# Designing an antibody Fv against a T9SS type A sorting domain-containing protein

The target is a T9SS type A sorting domain-containing protein from Ignavibacteriota.

Target sequence: MKSQTNFSLEQNYPNPFNPVTKISFHIPNVGDALYASATLGIYNILGELVTTLINQNLSAGKYEIEFDASNLTSGIYYYRLLTNNFTQTRKMLLVK

Starting Fv, numbered sequentially along its heavy (H:) and light (L:) chains: VH: QVQLVESGGVVVQPGGSLRLSCAASGFTFSSISMHWVRQAPGKGLEWVSLISSDGRTIHYSDSVKGRFTISRDNSKNSLYLQMNSLRTEDTALYYCAKVSTKIPGIEILDAWGQGTLVTVSS VL: QSVLTQPPSASGTPGQRVTISCSGSSANIGYYGVNWYQHLPGTAPKLLIYSINQRPSGVPDRFSGSKSGTSASLAISGLQSEDEADYYCAAYDTNDNVVFGGGTKLTVL

Backbone model:
Amino acid sequence: MKSQTNFSLEQNYPNPFNPVTKISFHIPNVGDALYASATLGIYNILGELVTTLINQNLSAGKYEIEFDASNLTSGIYYYRLLTNNFTQTRKMLLVK
Amino acid sequence: QVQLVESGGVVVQPGGSLRLSCAASGFTFSSISMHWVRQAPGKGLEWVSLISSDGRTIHYSDSVKGRFTISRDNSKNSLYLQMNSLRTEDTALYYCAKVSTKIPGIEILDAWGQGTLVTVSS
Amino acid sequence: QSVLTQPPSASGTPGQRVTISCSGSSANIGYYGVNWYQHLPGTAPKLLIYSINQRPSGVPDRFSGSKSGTSASLAISGLQSEDEADYYCAAYDTNDNVVFGGGTKLTVL
Repeated sequence: MKSQTNFSLEQNYPNPFNPVTKISFHIPNVGDALYASATLGIYNILGELVTTLINQNLSAGKYEIEFDASNLTSGIYYYRLLTNNFTQTRKMLLVK
Repeated sequence: QVQLVESGGVVVQPGGSLRLSCAASGFTFSSISMHWVRQAPGKGLEWVSLISSDGRTIHYSDSVKGRFTISRDNSKNSLYLQMNSLRTEDTALYYCAKVSTKIPGIEILDAWGQGTLVTVSS
Repeated sequence: QSVLTQPPSASGTPGQRVTISCSGSSANIGYYGVNWYQHLPGTAPKLLIYSINQRPSGVPDRFSGSKSGTSASLAISGLQSEDEADYYCAAYDTNDNVVFGGGTKLTVL
């Protein structure tokens, strides 16, 4: 059977979105560690942090989280998953 | 307060079909994944299926694959299980269960309904 | 036959500590976290422990969980009569299934 051995950060869905989207990611088994320290943050086009969706230790698993941008203006935003062993940033488009 | 209310469980003959429903309230149904889990009489819990919040990811246990179809209608806050080609071993109490937005793991079932009983017998 | 193996029963006296084992494989407990559910007959199952050792709000700290290799354990300290219930371990697997243990009936003597 296929196993998922890598961190991943998926493209949000829907995209473009208004005002709610889903962000999904995978935390793999990373050797003997029970947890990965994980931060999922939302950033504007200037690179400024808008909000933090996740800032905690996560066990290996598949994760999904809703982002509600009701209080933000239309435009391009970035979301970044940051762990000790993985960083990835993706772009999303809010169209109100 | 979260409520999950299953319905549609009845006595049905082997080979028959049945559709279960789960009505959800007290949370934003459209934002979370849902599961069906069953318990045969005198047996333990057995996972049946999951469906993601947007309906784009669906998985089934091997015991039901090809016979059961999970679906959802986010406009009606409802989860469904269409069961075809029913067998006596499908006799069970069927629960719907939800994941949480606060605990984002797709397999972590933070609230369950009371179940609806399906009996498959001739 | 459940994918995860639990003892079919366990018992203890009030105030004692009881552990319930759960044995899996590298494709489930050995890869992903483990969750525990408490099931009082006639009621809905209740999430007791998630992500190996995390307690949801409202679960007393006398419930604890751990994992080592492909096995997990639920521990209940300060056993109380209301702890008499069925207990299930569950895990996600590398085939995108959820798998359950067969359940352990805990009797408080």

All structures and binding changes described here are computed predictions, not measurements.

## 1. H:I106R

In CDR-H3, H:I106 pairs backbone to backbone with target K62 and packs against K62 and E64. Is H:I106R a gain-of-affinity replacement?

Prediction: No, predicted affinity falls sharply, and the starting design remains the current lead. No reliable binding position emerges. Arginine may fit poorly here and bring its positive charge too near target K62.

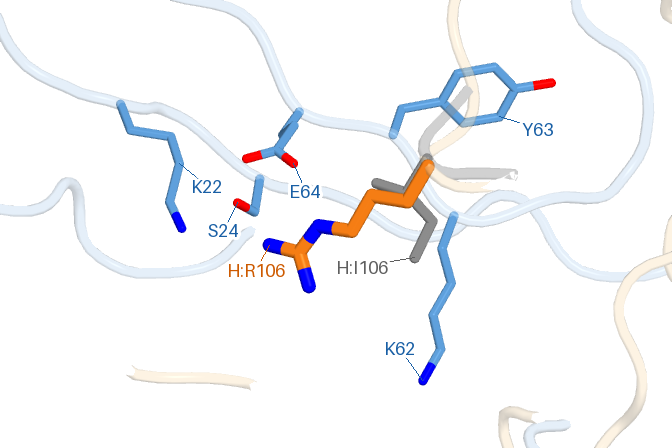
H:I106R overlaid on the earlier pose, with the old side chain gray, the new one orange, and target K22, S24, K62, Y63 and E64 blue. Only one of the repeated predictions is pictured each time, with dashes for its possible hydrogen bonds; only those that persist from model to model count as bonds in the text.

## 2. H:R56F/H:P104G

H:R56 in CDR-H2 rests against target Y13. H:P104 in CDR-H3 contacts target Y63 and E64, sharing a backbone hydrogen bond with E64. Is this candidate a better binder than the current lead?

Prediction: No, they are predicted to be on par, so the lead stays. H:G104 keeps the backbone bond, but H:F56 finds no stable contact. A new hydrogen bond from H:S53 to target K22 may offset the losses, which include the bond from L:Y32 to target H26.

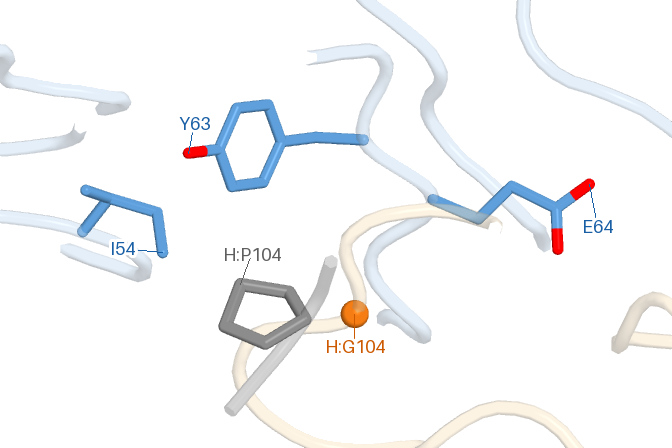
H:P104G beside target I54, Y63 and E64.

## 3. H:R56F/L:Y31F

H:R56 contacts target Y13, while L:Y31 in CDR-L1 hydrogen-bonds to the backbone of target Q4 and lies against P28 and N29. How does this pair of replacements alter the interaction?

Prediction: The modelled interaction is greatly diminished, and the pair is dropped. The Fv cannot be placed with confidence. Since the previous candidate tolerates H:R56F, suspicion falls on the lost tyrosine hydroxyl, although L:Y31F is not tested alone.

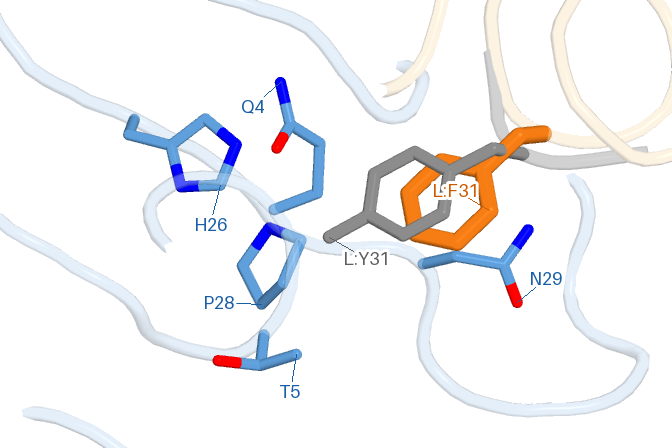
L:Y31F beside target Q4, H26, P28 and N29.

## 4. H:P104R

H:P104 lies against target Y63 and E64 and bonds to the E64 backbone. Should you worry that H:P104R might harm binding?

Prediction: No, it is expected to enhance binding, and this candidate becomes the current lead. H:R104 only grazes target Q56, L58, Y63 and E64, and H:D54 loses its salt bridge to target K22. Positive charge near target E64 may help, but the contacts do not explain the gain.

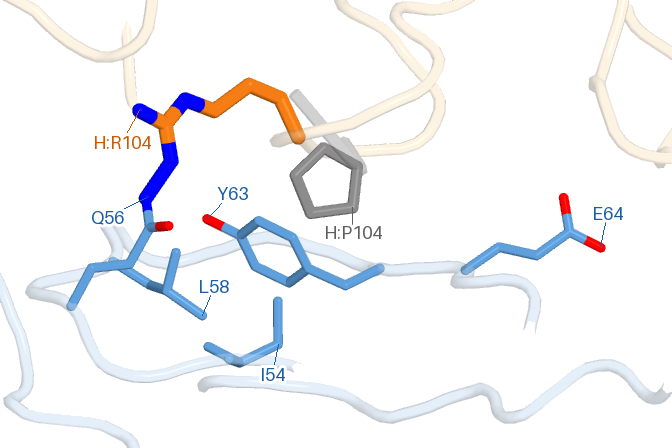
H:P104R beside target Q56, L58, Y63 and E64.

## 5. H:S31T/L:G33L

H:S31 in CDR-H1 hydrogen-bonds to target E66, and L:G33 in CDR-L1 brushes target S59 and A60. Do these replacements raise affinity?

Prediction: No, they reduce predicted affinity and are not kept. The Fv adopts a different pose, with H:T31 just reaching target D32 and L:L33 against target L82, T83 and N84. Leucine may be too bulky for the original arrangement, though either replacement could contribute.

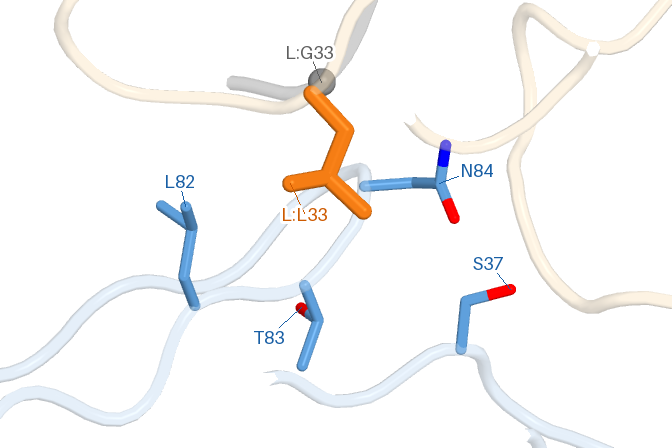
L:G33L near target S37, L82, T83 and N84, with the old binder overlaid on the new pose.

## 6. L:S51I

In CDR-L2, the backbone of L:S51 hydrogen-bonds to target Y35. Is the L:S51I version a better binder than the current lead?

Prediction: No, it is predicted to be a far poorer binder and is discarded. No dependable complex is found. Isoleucine is nonpolar and branches next to the backbone, so it may crowd the loop where it meets target Y35.

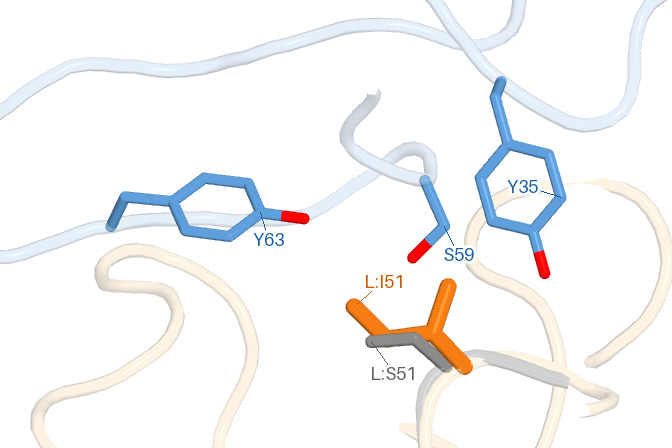
L:S51I overlaid on the earlier pose, beside target Y35, S59 and Y63.

## 7. H:S53E/L:G33S

H:S53 in CDR-H2 lightly touches target K22 and E64, as L:G33 does target S59 and A60. How do these replacements alter the interaction?

Prediction: The computed interaction is much diminished, and the lead is unchanged. The pose becomes uncertain. Glutamate could repel target E64, or serine could need room that glycine does not, and this candidate cannot separate the two.

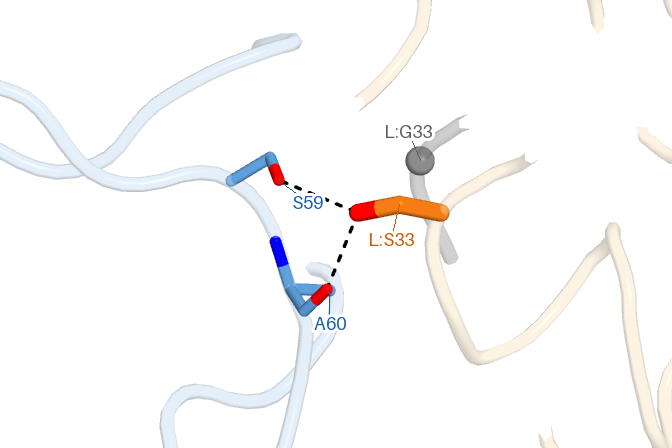
L:G33S beside target S59 and A60.

## 8. H:I103T

H:I103 in CDR-H3 makes only glancing contact with target Q56, L58 and Y63. Is H:I103T a cause for concern?

Prediction: Yes, binding is predicted to worsen greatly, so isoleucine stays. No convincing pose remains. Such light contacts hardly explain the loss, but the larger hydrophobic side chain may support the shape of the loop.

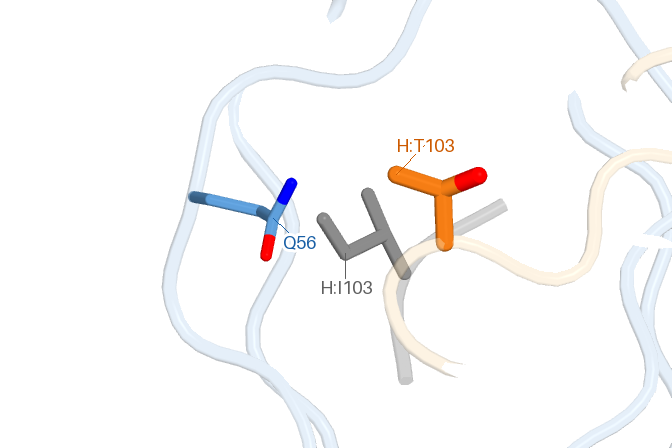
H:I103T overlaid on the earlier pose, beside target Q56.

## 9. H:S53F/L:Y31I

H:S53 skims target K22 and E64. L:Y31 packs against target Q4, P28 and N29 and bonds to the Q4 backbone. Does this pair bring a gain in affinity?

Prediction: No, predicted affinity drops steeply, and neither replacement is retained. The Fv has no trustworthy placement. Isoleucine lacks tyrosine's ring and hydroxyl, while phenylalanine puts bulk beside charged target residues, so either could be responsible.

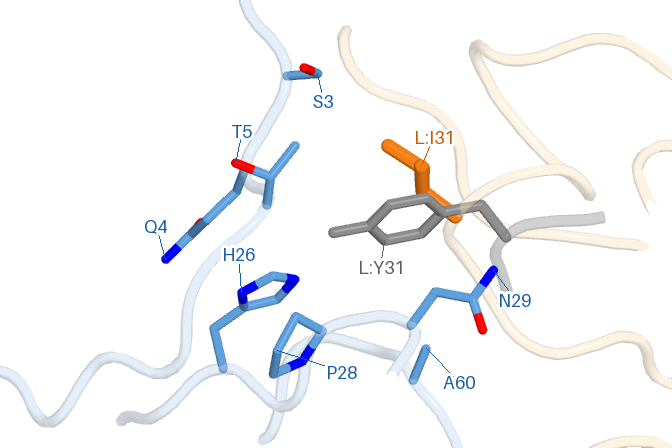
L:Y31I beside target Q4, H26, P28 and N29.

## 10. L:S51Q/L:V98I

L:S51 bonds through its backbone to target Y35, while L:V98 in CDR-L3 has no consistent target contact. Does this candidate bind better than the current lead?

Prediction: Yes, it is predicted to be the better binder and takes the lead. L:Q51 keeps the backbone bond, packs against target S59 and hydrogen-bonds to Y63, although L:N53 loses its bond to target Y35. L:I98 still makes no lasting contact. Glutamine's reach and polar tip offer the likelier explanation, but its effect is not isolated.

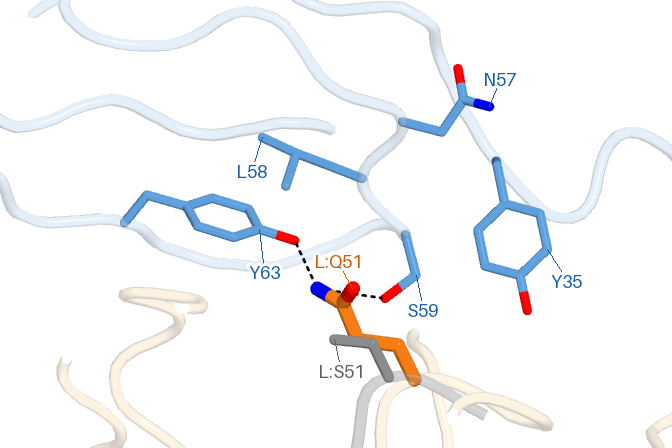
L:S51Q beside target Y35, S59 and Y63.

## 11. H:S31W/L:Q54K

H:S31 now rests against target E66, and L:Q54 in CDR-L2 hydrogen-bonds to target Y35. What do these replacements do to the interaction?

Prediction: The modelled interaction is enhanced, and both are carried forward. H:W31 covers target V20 and E66, while L:K54 lies along target Y35 and bonds to the N57 backbone. L:Y31 and L:N53 gain hydrogen bonds to target Q4 and Y35, respectively. H:S53 loses a bond to target E64, but H:D54 escapes that residue's like charge. Both new side chains may help by extending the packing.

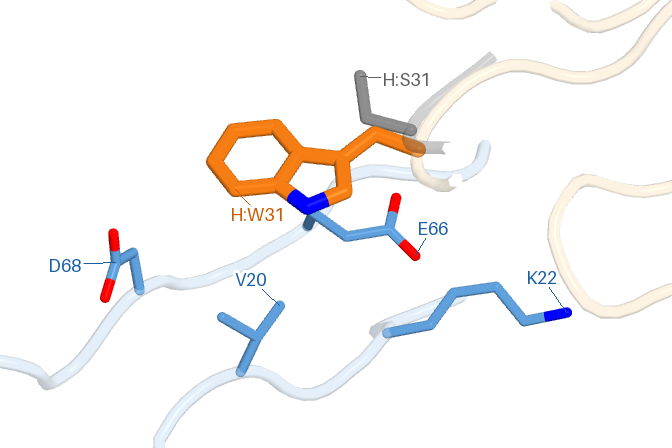
H:S31W beside target V20, K22, E66 and D68.

## 12. H:I106Q/L:Q51V

H:I106 bonds to the backbone of target K62 and packs against K62 and E64. L:Q51 engages target Y35, S59 and Y63. Should you worry about binding with this pair?

Prediction: Yes, binding is predicted to become far weaker, and the lead stands. No well-defined pose appears. Valine cannot supply glutamine's bond to target Y63, and it branches early, as the isoleucine in L:S51I does. H:I106Q may also disturb the packing of CDR-H3.

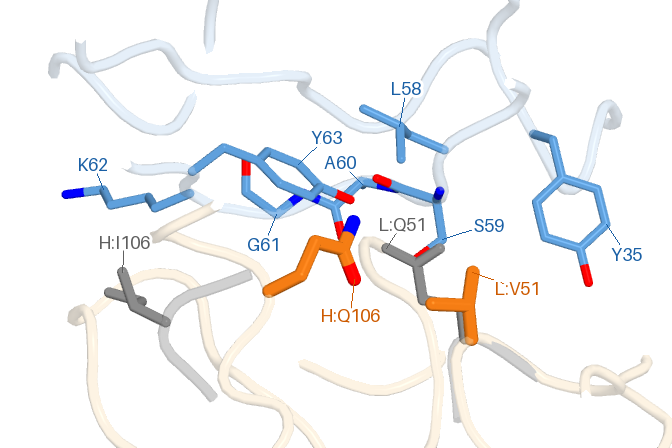
H:I106Q/L:Q51V overlaid on the earlier pose, near target Y35, S59, K62 and Y63.

## 13. H:D54H/L:D96E

In the current lead, H:D54 in CDR-H2 again forms a salt bridge with target K22, and L:D96 in CDR-L3 forms one with target K62. Are these gain-of-affinity replacements?

Prediction: No, computed affinity declines, and both aspartates stay. The pose shifts, with H:H54 touching target V20 and bonding to E66. Its loop neighbours gain contacts, but H:W31 loses its packing and H:S33 its bond to target E64. Because L:E96 preserves its salt bridge, the lost charge at H:54 is the more plausible cause.

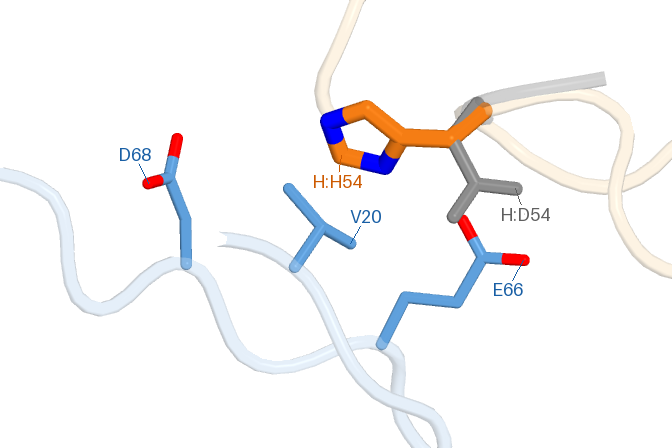
H:D54H near target V20, E66 and D68, with the old binder overlaid on the new pose.

## 14. L:Y32H

L:Y32 in CDR-L1 hydrogen-bonds to target H26 and lies over A60 and G61. Is the L:Y32H version a better binder than the current lead?

Prediction: No, it is predicted to be a poorer binder and is set aside. Histidine keeps those contacts, and L:G33 gains a backbone bond to target A60. However, L:Y31 loses its packing with target P28 and N29, as does framework L:K67 with target L34. The smaller ring may reseat the light chain at the expense of these contacts.

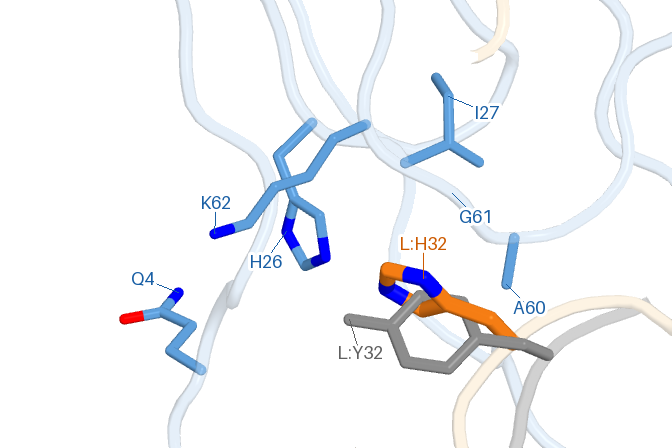
L:Y32H beside target H26, A60 and G61.

## 15. H:S33G

H:S33 in CDR-H1 hydrogen-bonds to target E64. How does H:S33G alter the interaction?

Prediction: The computed interaction is enhanced, making this candidate the current lead. Glycine gives up the bond and has no persistent target contact, so the contacts do not account for the gain. Extra room or backbone freedom may let nearby residues settle better.

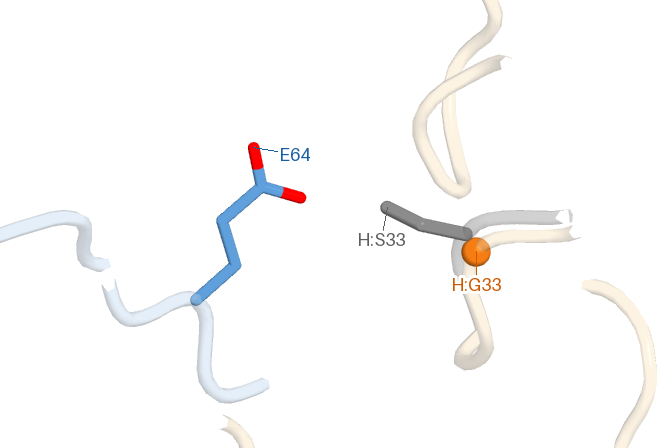
H:S33G beside target E64.

## 16. H:I106L

H:I106 still packs against target K62 and E64 and pairs with the K62 backbone. Is there reason to worry about H:I106L?

Prediction: Yes, binding is predicted to worsen, so isoleucine is retained. Leucine makes the same contacts, which leaves the loss unexplained. Isoleucine's branching may better support an extended backbone alongside the target strand.

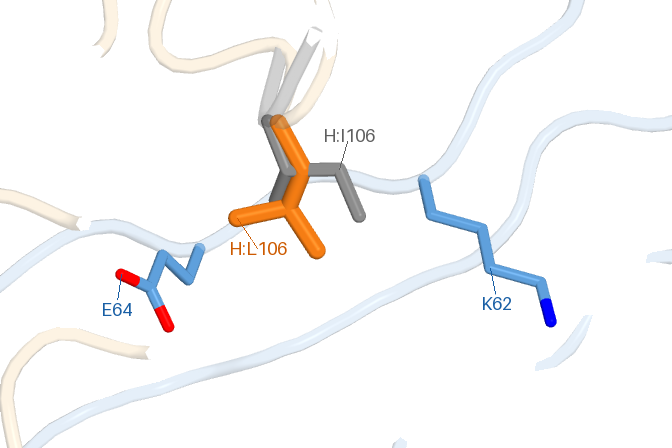
H:I106L beside target K62 and E64.

## 17. H:R56F

H:R56 lies against target Y13. Is H:R56F on its own a gain-of-affinity replacement?

Prediction: No, it reduces predicted affinity, and the lead holds. Phenylalanine also contacts target Y13, so arginine's charge or flexibility may suit that ring better. The neutral result in candidate 2 suggests that the cost depends on the surrounding residues.

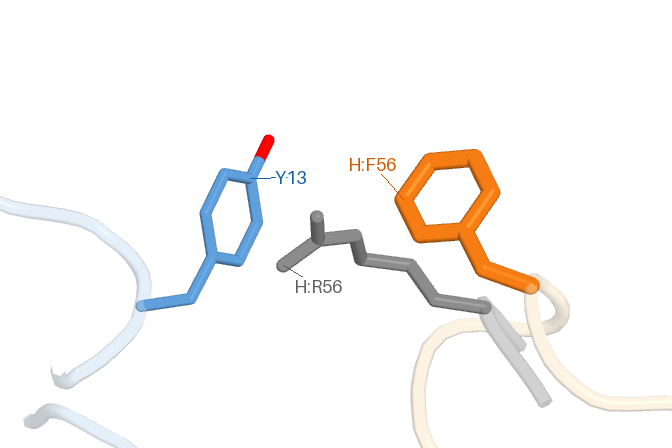
H:R56F beside target Y13.

## The resulting design

Candidate 15 is the best overall and is predicted to bind far better than the starting design. It carries H:S31W/H:S33G/H:P104R/L:S51Q/L:Q54K/L:V98I.

Final sequence: VH: QVQLVESGGVVVQPGGSLRLSCAASGFTFSWIGMHWVRQAPGKGLEWVSLISSDGRTIHYSDSVKGRFTISRDNSKNSLYLQMNSLRTEDTALYYCAKVSTKIRGIEILDAWGQGTLVTVSS VL: QSVLTQPPSASGTPGQRVTISCSGSSANIGYYGVNWYQHLPGTAPKLLIYQINKRPSGVPDRFSGSKSGTSASLAISGLQSEDEADYYCAAYDTNDNIVFGGGTKLTVL

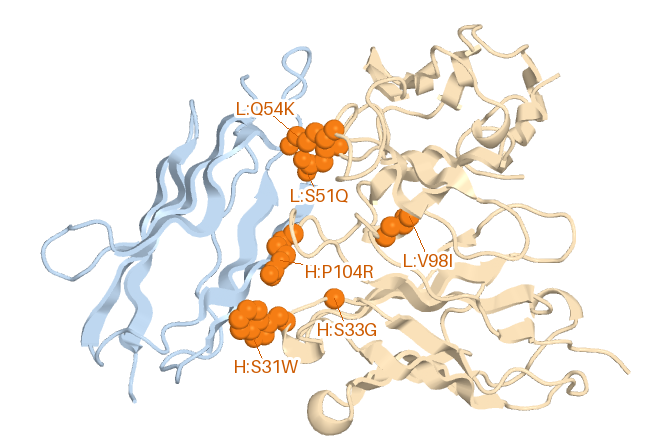
The final complex, with the target pale blue, the binder pale orange, and side chains that differ from the start as orange spheres.

## What this target wants from a binder

The confidently modelled final interface lays CDR-H3 along a target strand, with H:R104 and H:I106 bonding backbone to backbone with target E64 and K62, respectively. The predictions favor arginine at H:104 and isoleucine at both H:103 and H:106. Around this core, they favor aspartates at H:54 and L:96 facing target K22 and K62, arginine at H:56 against target Y13, and glycine at H:33. The broad ring of H:W31 covers target V20, E66 and D68.

On the light chain, the predictions favor tyrosines at L:31 and L:32, the first against target P28 and N29 and the second against target H26, A60 and G61. Long polar side chains, L:Q51 and L:K54, appear to suit the region around target Y35. Support for these two, and for H:W31, comes only from paired replacements.

The predictions disfavor early-branching hydrophobic residues at L:51, threonine at H:103, and even leucine at H:106. Less certainly, since each is tested only in pairs, they also argue against replacing L:Y31 or H:D54 and against enlarging L:G33 or H:S53.